# Fitting a nanobody to the loops and strands of a TfoX/Sxy family protein

A phenylalanine on a target loop, surrounded by side chains from all three CDRs of the starting nanobody, was the most distinctive residue of this site. The target was a TfoX/Sxy family protein from the Terrabacteria group, possibly a single domain of it. The structures and binding effects below are a prediction model's educated guesses, and none was measured.

Target sequence: MAYDELLAKRVQKTLAACGLEFIERKMFGGIAFMLNGNMCCGIIQDELVLRVGRETAREMIQDDHIRTMDFTGRPMHGFVMVEAEALMNNNSLFEWLEPAISFASSLPPK

Starting nanobody: QVQLVESGGGLVQAGGSLRLSCAASGFTLSSVISGWYRQAPGKEREFVAAIAAGSDSTYYADSVKGRFTISRDNAKNTVYLQMNSLKPEDTAVYYCAVGSGPFVLEEELYGYWGQGTQVTVSS

The two are predicted to dock like this:
Amino acid sequence: MAYDELLAKRVQKTLAACGLEFIERKMFGGIAFMLNGNMCCGIIQDELVLRVGRETAREMIQDDHIRTMDFTGRPMHGFVMVEAEALMNNNSLFEWLEPAISFASSLPPK
Amino acid sequence: QVQLVESGGGLVQAGGSLRLSCAASGFTLSSVISGWYRQAPGKEREFVAAIAAGSDSTYYADSVKGRFTISRDNAKNTVYLQMNSLKPEDTAVYYCAVGSGPFVLEEELYGYWGQGTQVTVSS
Repeated sequence: MAYDELLAKRVQKTLAACGLEFIERKMFGGIAFMLNGNMCCGIIQDELVLRVGRETAREMIQDDHIRTMDFTGRPMHGFVMVEAEALMNNNSLFEWLEPAISFASSLPPK
Repeated sequence: QVQLVESGGGLVQAGGSLRLSCAASGFTLSSVISGWYRQAPGKEREFVAAIAAGSDSTYYADSVKGRFTISRDNAKNTVYLQMNSLKPEDTAVYYCAVGSGPFVLEEELYGYWGQGTQVTVSS
């Protein structure tokens, strides 16, 4: 039920290396990383949740390691999940996060 | 077909109490996050409280902690909001909503919303 703390540290380090100010919100066993009050990404168990916007999400789900974030069979548009296997490569974490960072940075501050 | 129906709103004096209900059909509430949001006239909708899927874990907005209690009755497939020590600032339309995953503060992650019930707190 808890989120992968090592993955959370990797996300923290990546966001910090980009010079980004972020806030962590922990709830119900997950963690969200907020940029200017907008969710950028999060972690549920060992998977990375990315908020990338509807169009980018459609493109990303072509990758076998990425799926929609669903509720009762309905996709949560604009959000995708990256499975743990794809995240094992330390050199690729920024590549996963970059679309989410870009999308969150494009939103008005909350 | 998924449906959420709120009830229990009304007019109440400051300091009073109300209990809101949200009856669900078309899915099982114990398998989803259930939450309450509210919207006062001229303001953006704001988070009030949420209850986890499959457990009694809860999360509250700071403005209602200690006064409001969210609960769920799995047998009735209904989520409740007990509101005590009500203040005029609590006046709003209250919405029930359901979603998956733990990120209760993101409105876009709630898949279904009720139509709302009015709560008016007079001084």

Numbering runs sequentially along each chain and follows no antibody scheme. The surrounded phenylalanine was target Phe28. On another loop, target Phe71 met CDR1 and CDR3, while binder Phe103 lay against a hydrophobic patch on the target's strands. Each round mutated the best design so far, called the working design, and was compared with it.

## The two phenylalanine loops

Round 1 changed binder Val32 to Ile in CDR1 and gave about as good a predicted binder as the start. Both side chains rested against target Phe71, so the extra carbon apparently added little. Valine stayed.

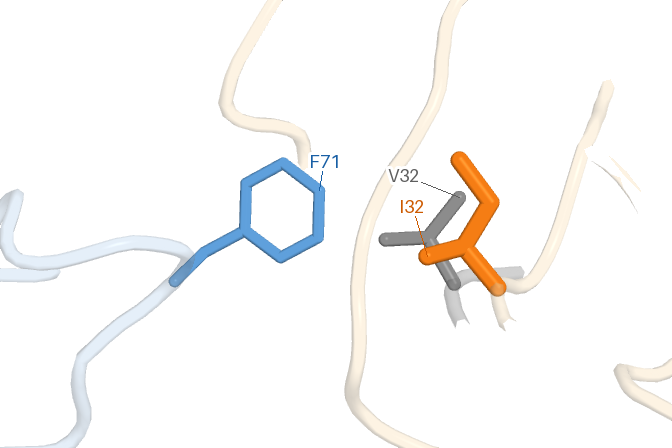
Binder Val32 to Ile beside target Phe71, with the old side chain gray, the new one orange and the target blue. Each close-up shows one of several predicted models, with close polar atoms joined by dashes; the description keeps to bonds found in a majority of the models.

Round 2 paired Ser57 to Tyr in CDR2 with Val104 to Leu in CDR3, producing a far poorer predicted binder. Both original residues had touched target Phe28, and the valine also reached target Met27. The variant could not be placed reliably. Larger side chains may have crowded that loop, though neither mutation could be blamed alone.

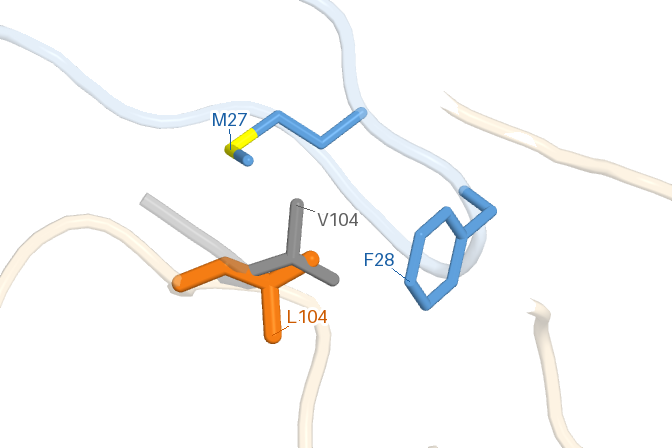
Binder Val104 to Leu, with target Met27 and Phe28.

In round 3, Ala50 to Ile and Ser57 to Met, both in CDR2, also made a much poorer predicted binder. The two small residues had bordered target Phe28, and their replacements left the docking uncertain. As in round 2, added bulk around the ring was a plausible cause.

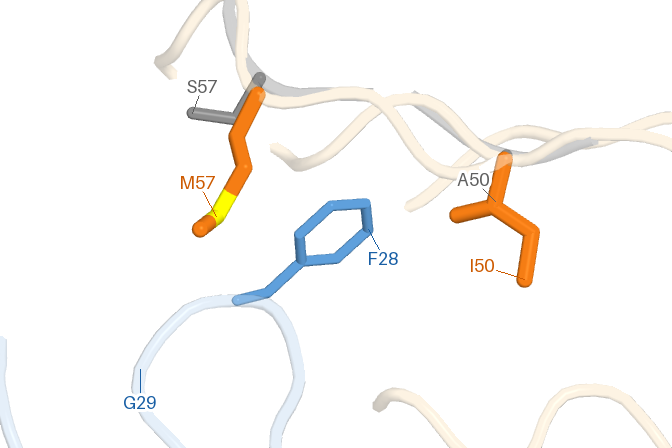
Binder Ala50 to Ile and Ser57 to Met, laid onto the earlier design's pose beside target Phe28 and Gly29.

Round 4, Tyr59 to Leu in CDR2, yielded a comparable predicted binder and was not kept. Leucine held the contact with target Phe28 but lost the one with Met27, suggesting that this position did not need to reach the methionine.

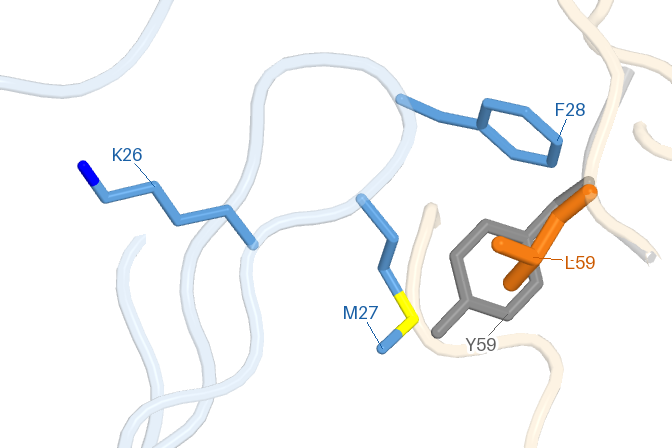
Binder Tyr59 to Leu, with target Lys26, Met27 and Phe28.

Round 5 combined Ile51 to Thr in CDR2 with Tyr112 to Ala in CDR3, and the result was a far poorer predicted binder. Binder position 51 only grazed target Phe28 before and after. The tyrosine had lain against target Phe71 and Arg74, whereas alanine hardly reached Phe71. Aromatic rings suit both partners, so losing this one was the likelier cause, although it was not tested alone. A new contact between binder Pro102 and target Met27 did not compensate.

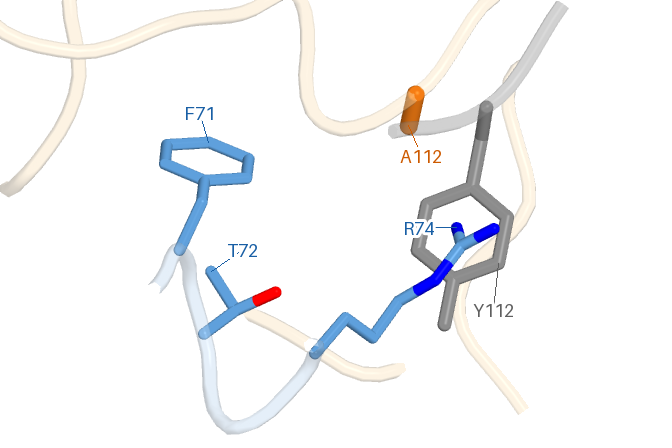
Binder Tyr112 to Ala, with target Phe71, Thr72 and Arg74.

## The edge of the strand patch

Round 6 made two CDR3 mutations, Leu105 to Val and Glu108 to Trp, and gave a much poorer predicted binder. The leucine had touched target Met27, and the glutamate had formed a salt bridge with target Arg51. No trustworthy complex emerged. The shorter side chain, the lost charge or the bulky indole could each have been responsible, and the starting sequence remained the working design.

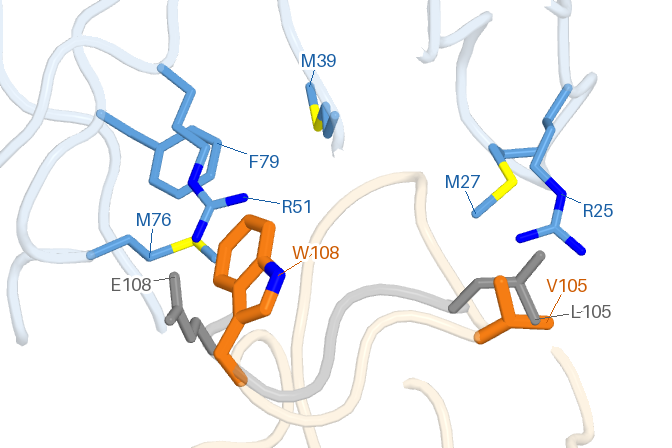
Binder Leu105 to Val and Glu108 to Trp, with target Arg25, Met27, Met39, Arg51, Met76 and Phe79.

## The rims of Phe28 and Phe71

Round 7 changed Ile33 to Thr in CDR1, making a better predicted binder that became the working design. Isoleucine had pressed against target Phe28, while threonine only brushed it. A lighter contact does not itself explain a gain, but the smaller, more polar side chain may have given the ring room to settle.

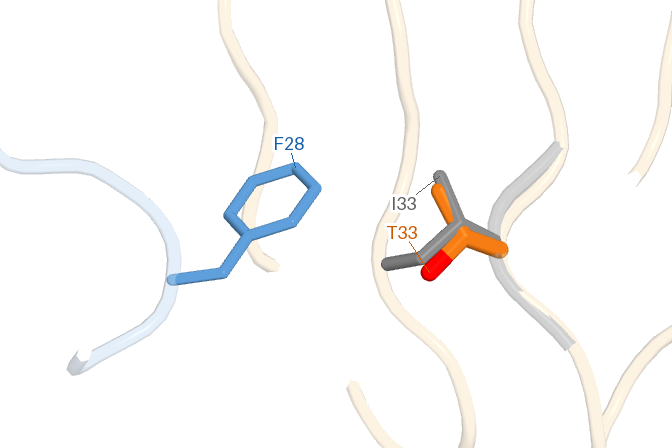
Binder Ile33 to Thr beside target Phe28.

With Ile51 to Phe in CDR2 and Gly99 to Ala in CDR3, round 8 produced a far poorer predicted binder. Binder position 51 lost its faint contact with target Phe28, and position 99 still only skimmed target Phe71. Elsewhere, Phe28 left binder Ala50, Ala52 and Ser57 and met Ser55, while binder Pro102 and Phe103 picked up target Gly29 and Gly30, respectively. One or both mutations seemed to have shifted the ring's seat.

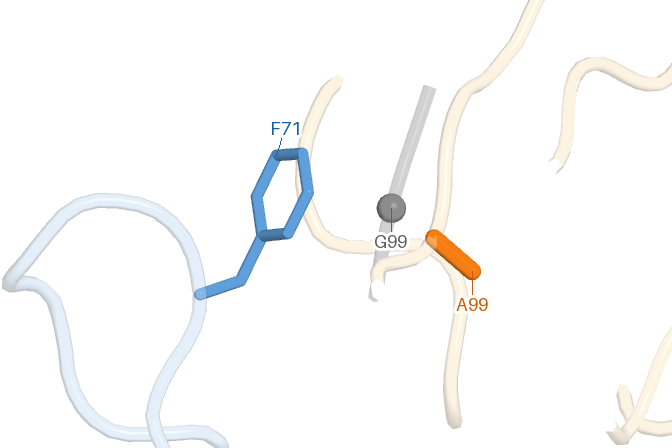
Binder Gly99 to Ala beside target Phe71.

Round 9, Val104 to Ala in CDR3, left the design neither a better nor a poorer predicted binder. Alanine kept target Phe28 and gave up Met27. Meanwhile binder Glu106 gained a salt bridge with target Arg25, and binder Glu108 and Leu109 reached target Phe79 and Met39, respectively. The gains and the loss may have cancelled, and the mutation was not adopted.

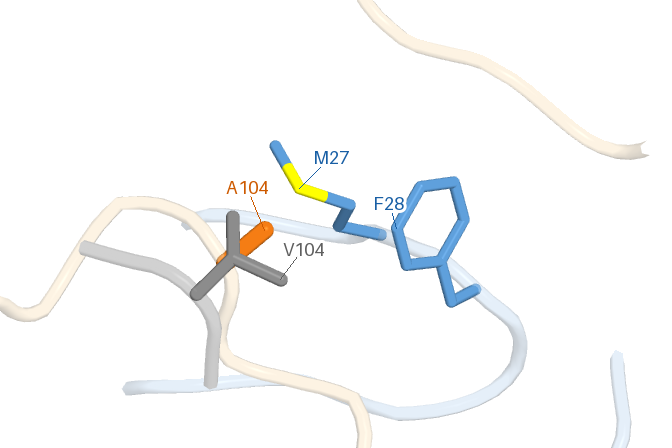
Binder Val104 to Ala, with target Met27 and Phe28.

Gly99 to Asn in CDR3 gave a better predicted binder in round 10 and joined Thr33 in the working design. Like glycine, asparagine scarcely met target Phe71, so direct contact did not explain the result. Binder Phe103 gained target Gly30, perhaps reflecting a changed CDR3 shape, although that contact had also appeared in round 8.

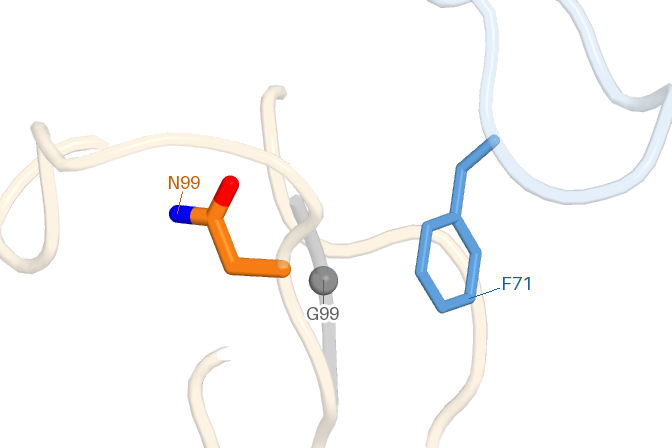
Binder Gly99 to Asn beside target Phe71.

## CDR3 along the methionine-rich surface

Round 11 introduced Leu105 to Asn and Leu109 to Lys, and the variant was a far poorer predicted binder. Binder Leu105 had been touching target Arg25 and Met27, and binder Leu109 had covered target Met69, Met76 and Phe79. The variant had no dependable placement. Polar side chains probably suited this greasy surface badly, but their separate effects were unknown.

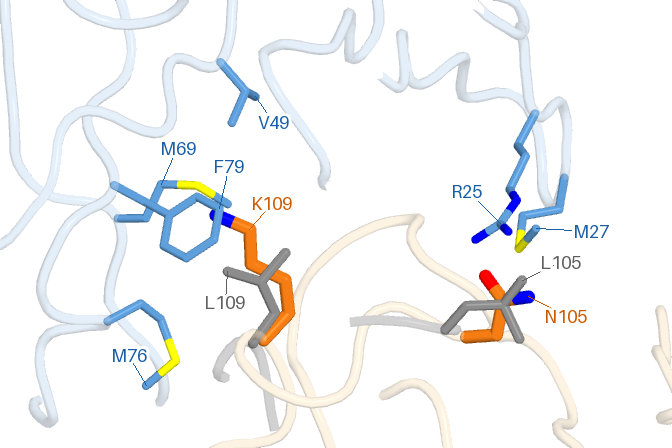
Binder Leu105 to Asn and Leu109 to Lys, laid onto the earlier design's pose near target Arg25, Met27, Val49, Met69, Met76 and Phe79.

In round 12, Glu106 to Leu alone made a much poorer predicted binder. The glutamate lay against target Met39, although its initial salt bridge with target Arg51 was absent from the working design. Leucine might seem a good partner for methionine, yet the binding mode became uncertain. A carboxylate may have been useful with target Arg25 and Arg51 nearby.

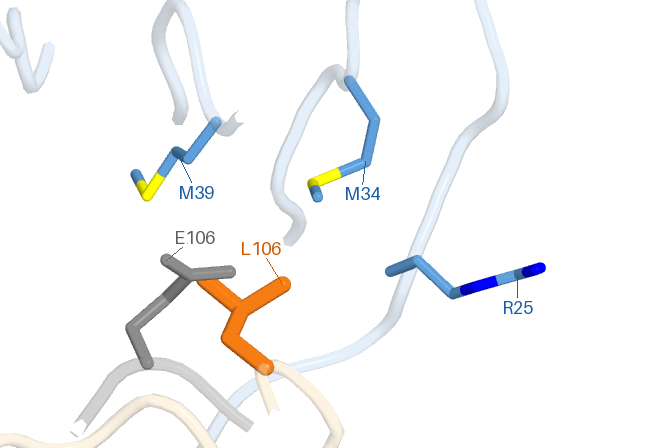
Binder Glu106 to Leu, with target Arg25, Met34 and Met39.

Round 13 changed Tyr110 to Thr and again gave a far poorer predicted binder, with no convincing complex. The tyrosine had made only glancing contact with target Met76, too little to account for the drop. Its ring may instead have supported the fold of CDR3.

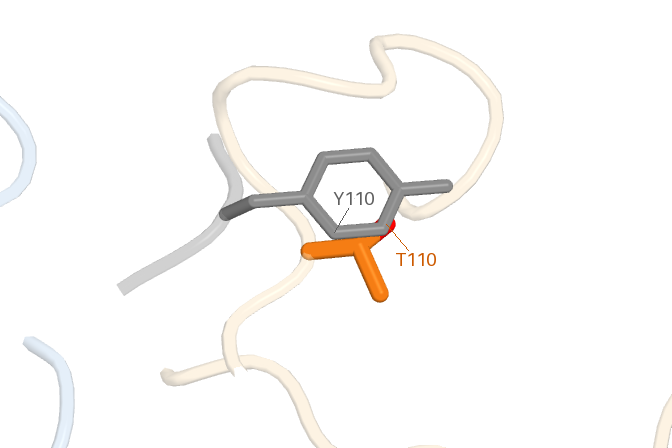
Binder Tyr110 to Thr, with no target residue close enough to be drawn.

## Around Asp70, Phe71 and Ile44

Round 14, Ser100 to Thr in CDR3, resulted in a much poorer predicted binder. Both residues touched target Phe71, but binder Thr33, Ala50 and Pro102 all lost the contacts they then had with target Phe28. Binder Pro102 gained target Gly29, binder Phe103 gained target Met27, and binder Glu106 paired with target Arg25. Threonine's branch next to the backbone may have nudged the interface out of register.

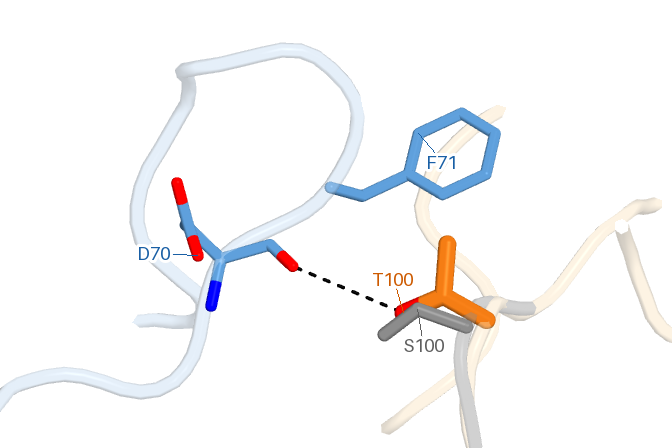
Binder Ser100 to Thr, with target Asp70 and Phe71.

Changing Val32 to Trp in CDR1 made round 15's variant a far poorer predicted binder. Valine had sat against target Phe71, and with tryptophan the nanobody found no reliable position. Since isoleucine had been tolerated, the indole was probably too large.

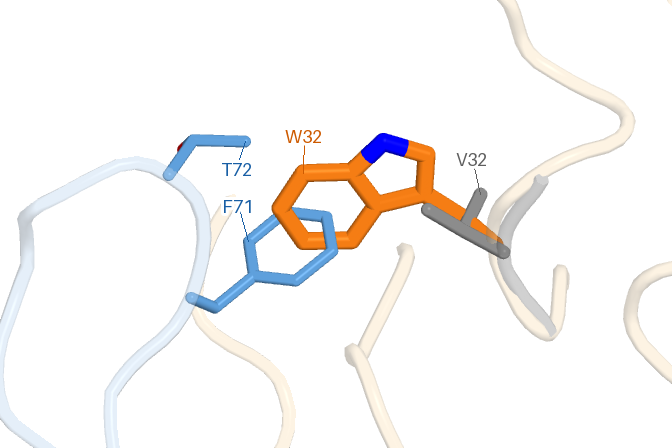
Binder Val32 to Trp, laid onto the earlier design's pose beside target Phe71 and Thr72.

Round 16 combined Ser100 to Asn with Val104 to Ala in CDR3, giving a better predicted binder, and both were carried forward. Asparagine stayed against target Phe71 and hydrogen-bonded to the backbone of target Asp70, as serine had at the start but no longer did. Alanine again kept target Phe28 and lost Met27. Binder Glu106 gained the salt bridge with target Arg25, binder Glu108 reached target Phe79, and binder Phe103 lost target Val49.

Because Ala104 had been neutral in round 9, the longer polar reach of Asn100, without threonine's early branch, was a tempting explanation. However, Asn100 was never tried alone and the background had changed, so the gain belonged to the pair.

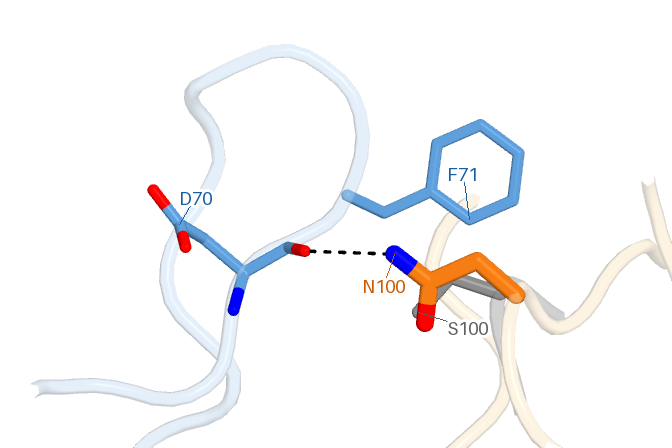
Binder Ser100 to Asn, with target Asp70 and Phe71.

Round 17 changed Gly101 to Thr in CDR3 and gave an essentially equivalent predicted binder, so glycine stayed. Glycine had made no consistent contact, whereas threonine reached target Ile44. Binder Leu109 lost target Met69, possibly offsetting that gain.

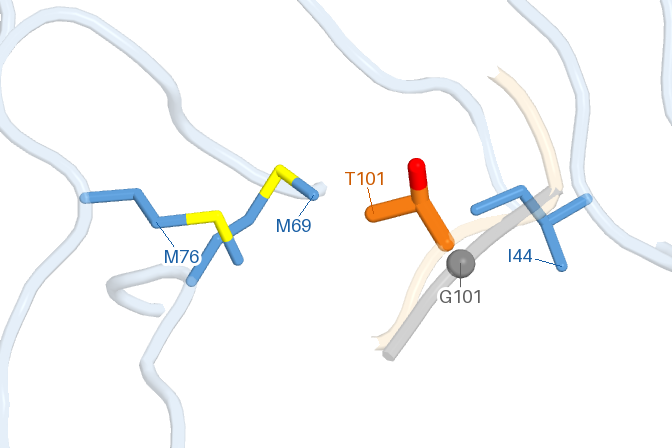
Binder Gly101 to Thr, with target Ile44, Met69 and Met76.

## The whole interface

The best design came from round 16 and carried Ile33 to Thr, Gly99 to Asn, Ser100 to Asn and Val104 to Ala. It was a far better predicted binder than the start, with a confidently modelled interface.

Final nanobody: QVQLVESGGGLVQAGGSLRLSCAASGFTLSSVTSGWYRQAPGKEREFVAAIAAGSDSTYYADSVKGRFTISRDNAKNTVYLQMNSLKPEDTAVYYCAVNNGPFALEEELYGYWGQGTQVTVSS

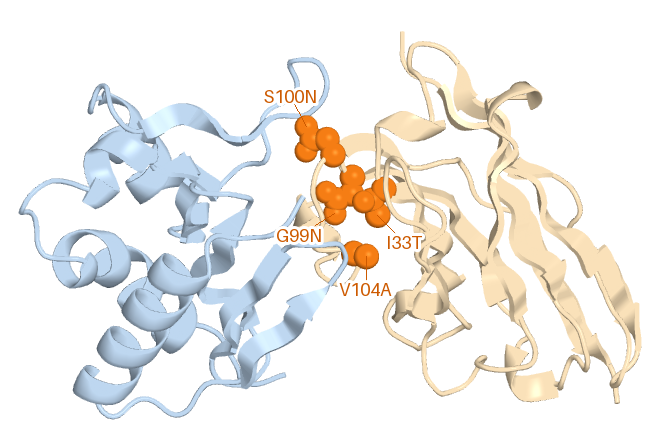
The final complex, with the target pale blue, the binder pale orange and the side chains that differ from the start as orange spheres.

Around target Phe28, the predictions favored a lining of small binder residues: Thr33, Ala50, Ala52, Ser57, Pro102 and alanine or valine at 104. Tyrosine or leucine served at 59. Both paired mutations that enlarged this lining fared badly.

At target Phe71, they favored a medium aliphatic residue at binder position 32 and designs that kept Tyr112, which also met target Arg74. Asparagine was preferred at binder position 99 and, together with Ala104, at 100, where it reached the target backbone. Trp32 and Thr100 were disfavored.

Across the strands and nearby methionines, the favored designs kept hydrophobic binder residues at Phe103 (never varied), Leu105 and Leu109, with binder Glu106 and Glu108 paired to target Arg25 and Arg51. The predictions argued against making both leucines polar, trading those acids for hydrophobic residues, or shrinking binder Tyr110 merely because it made little contact.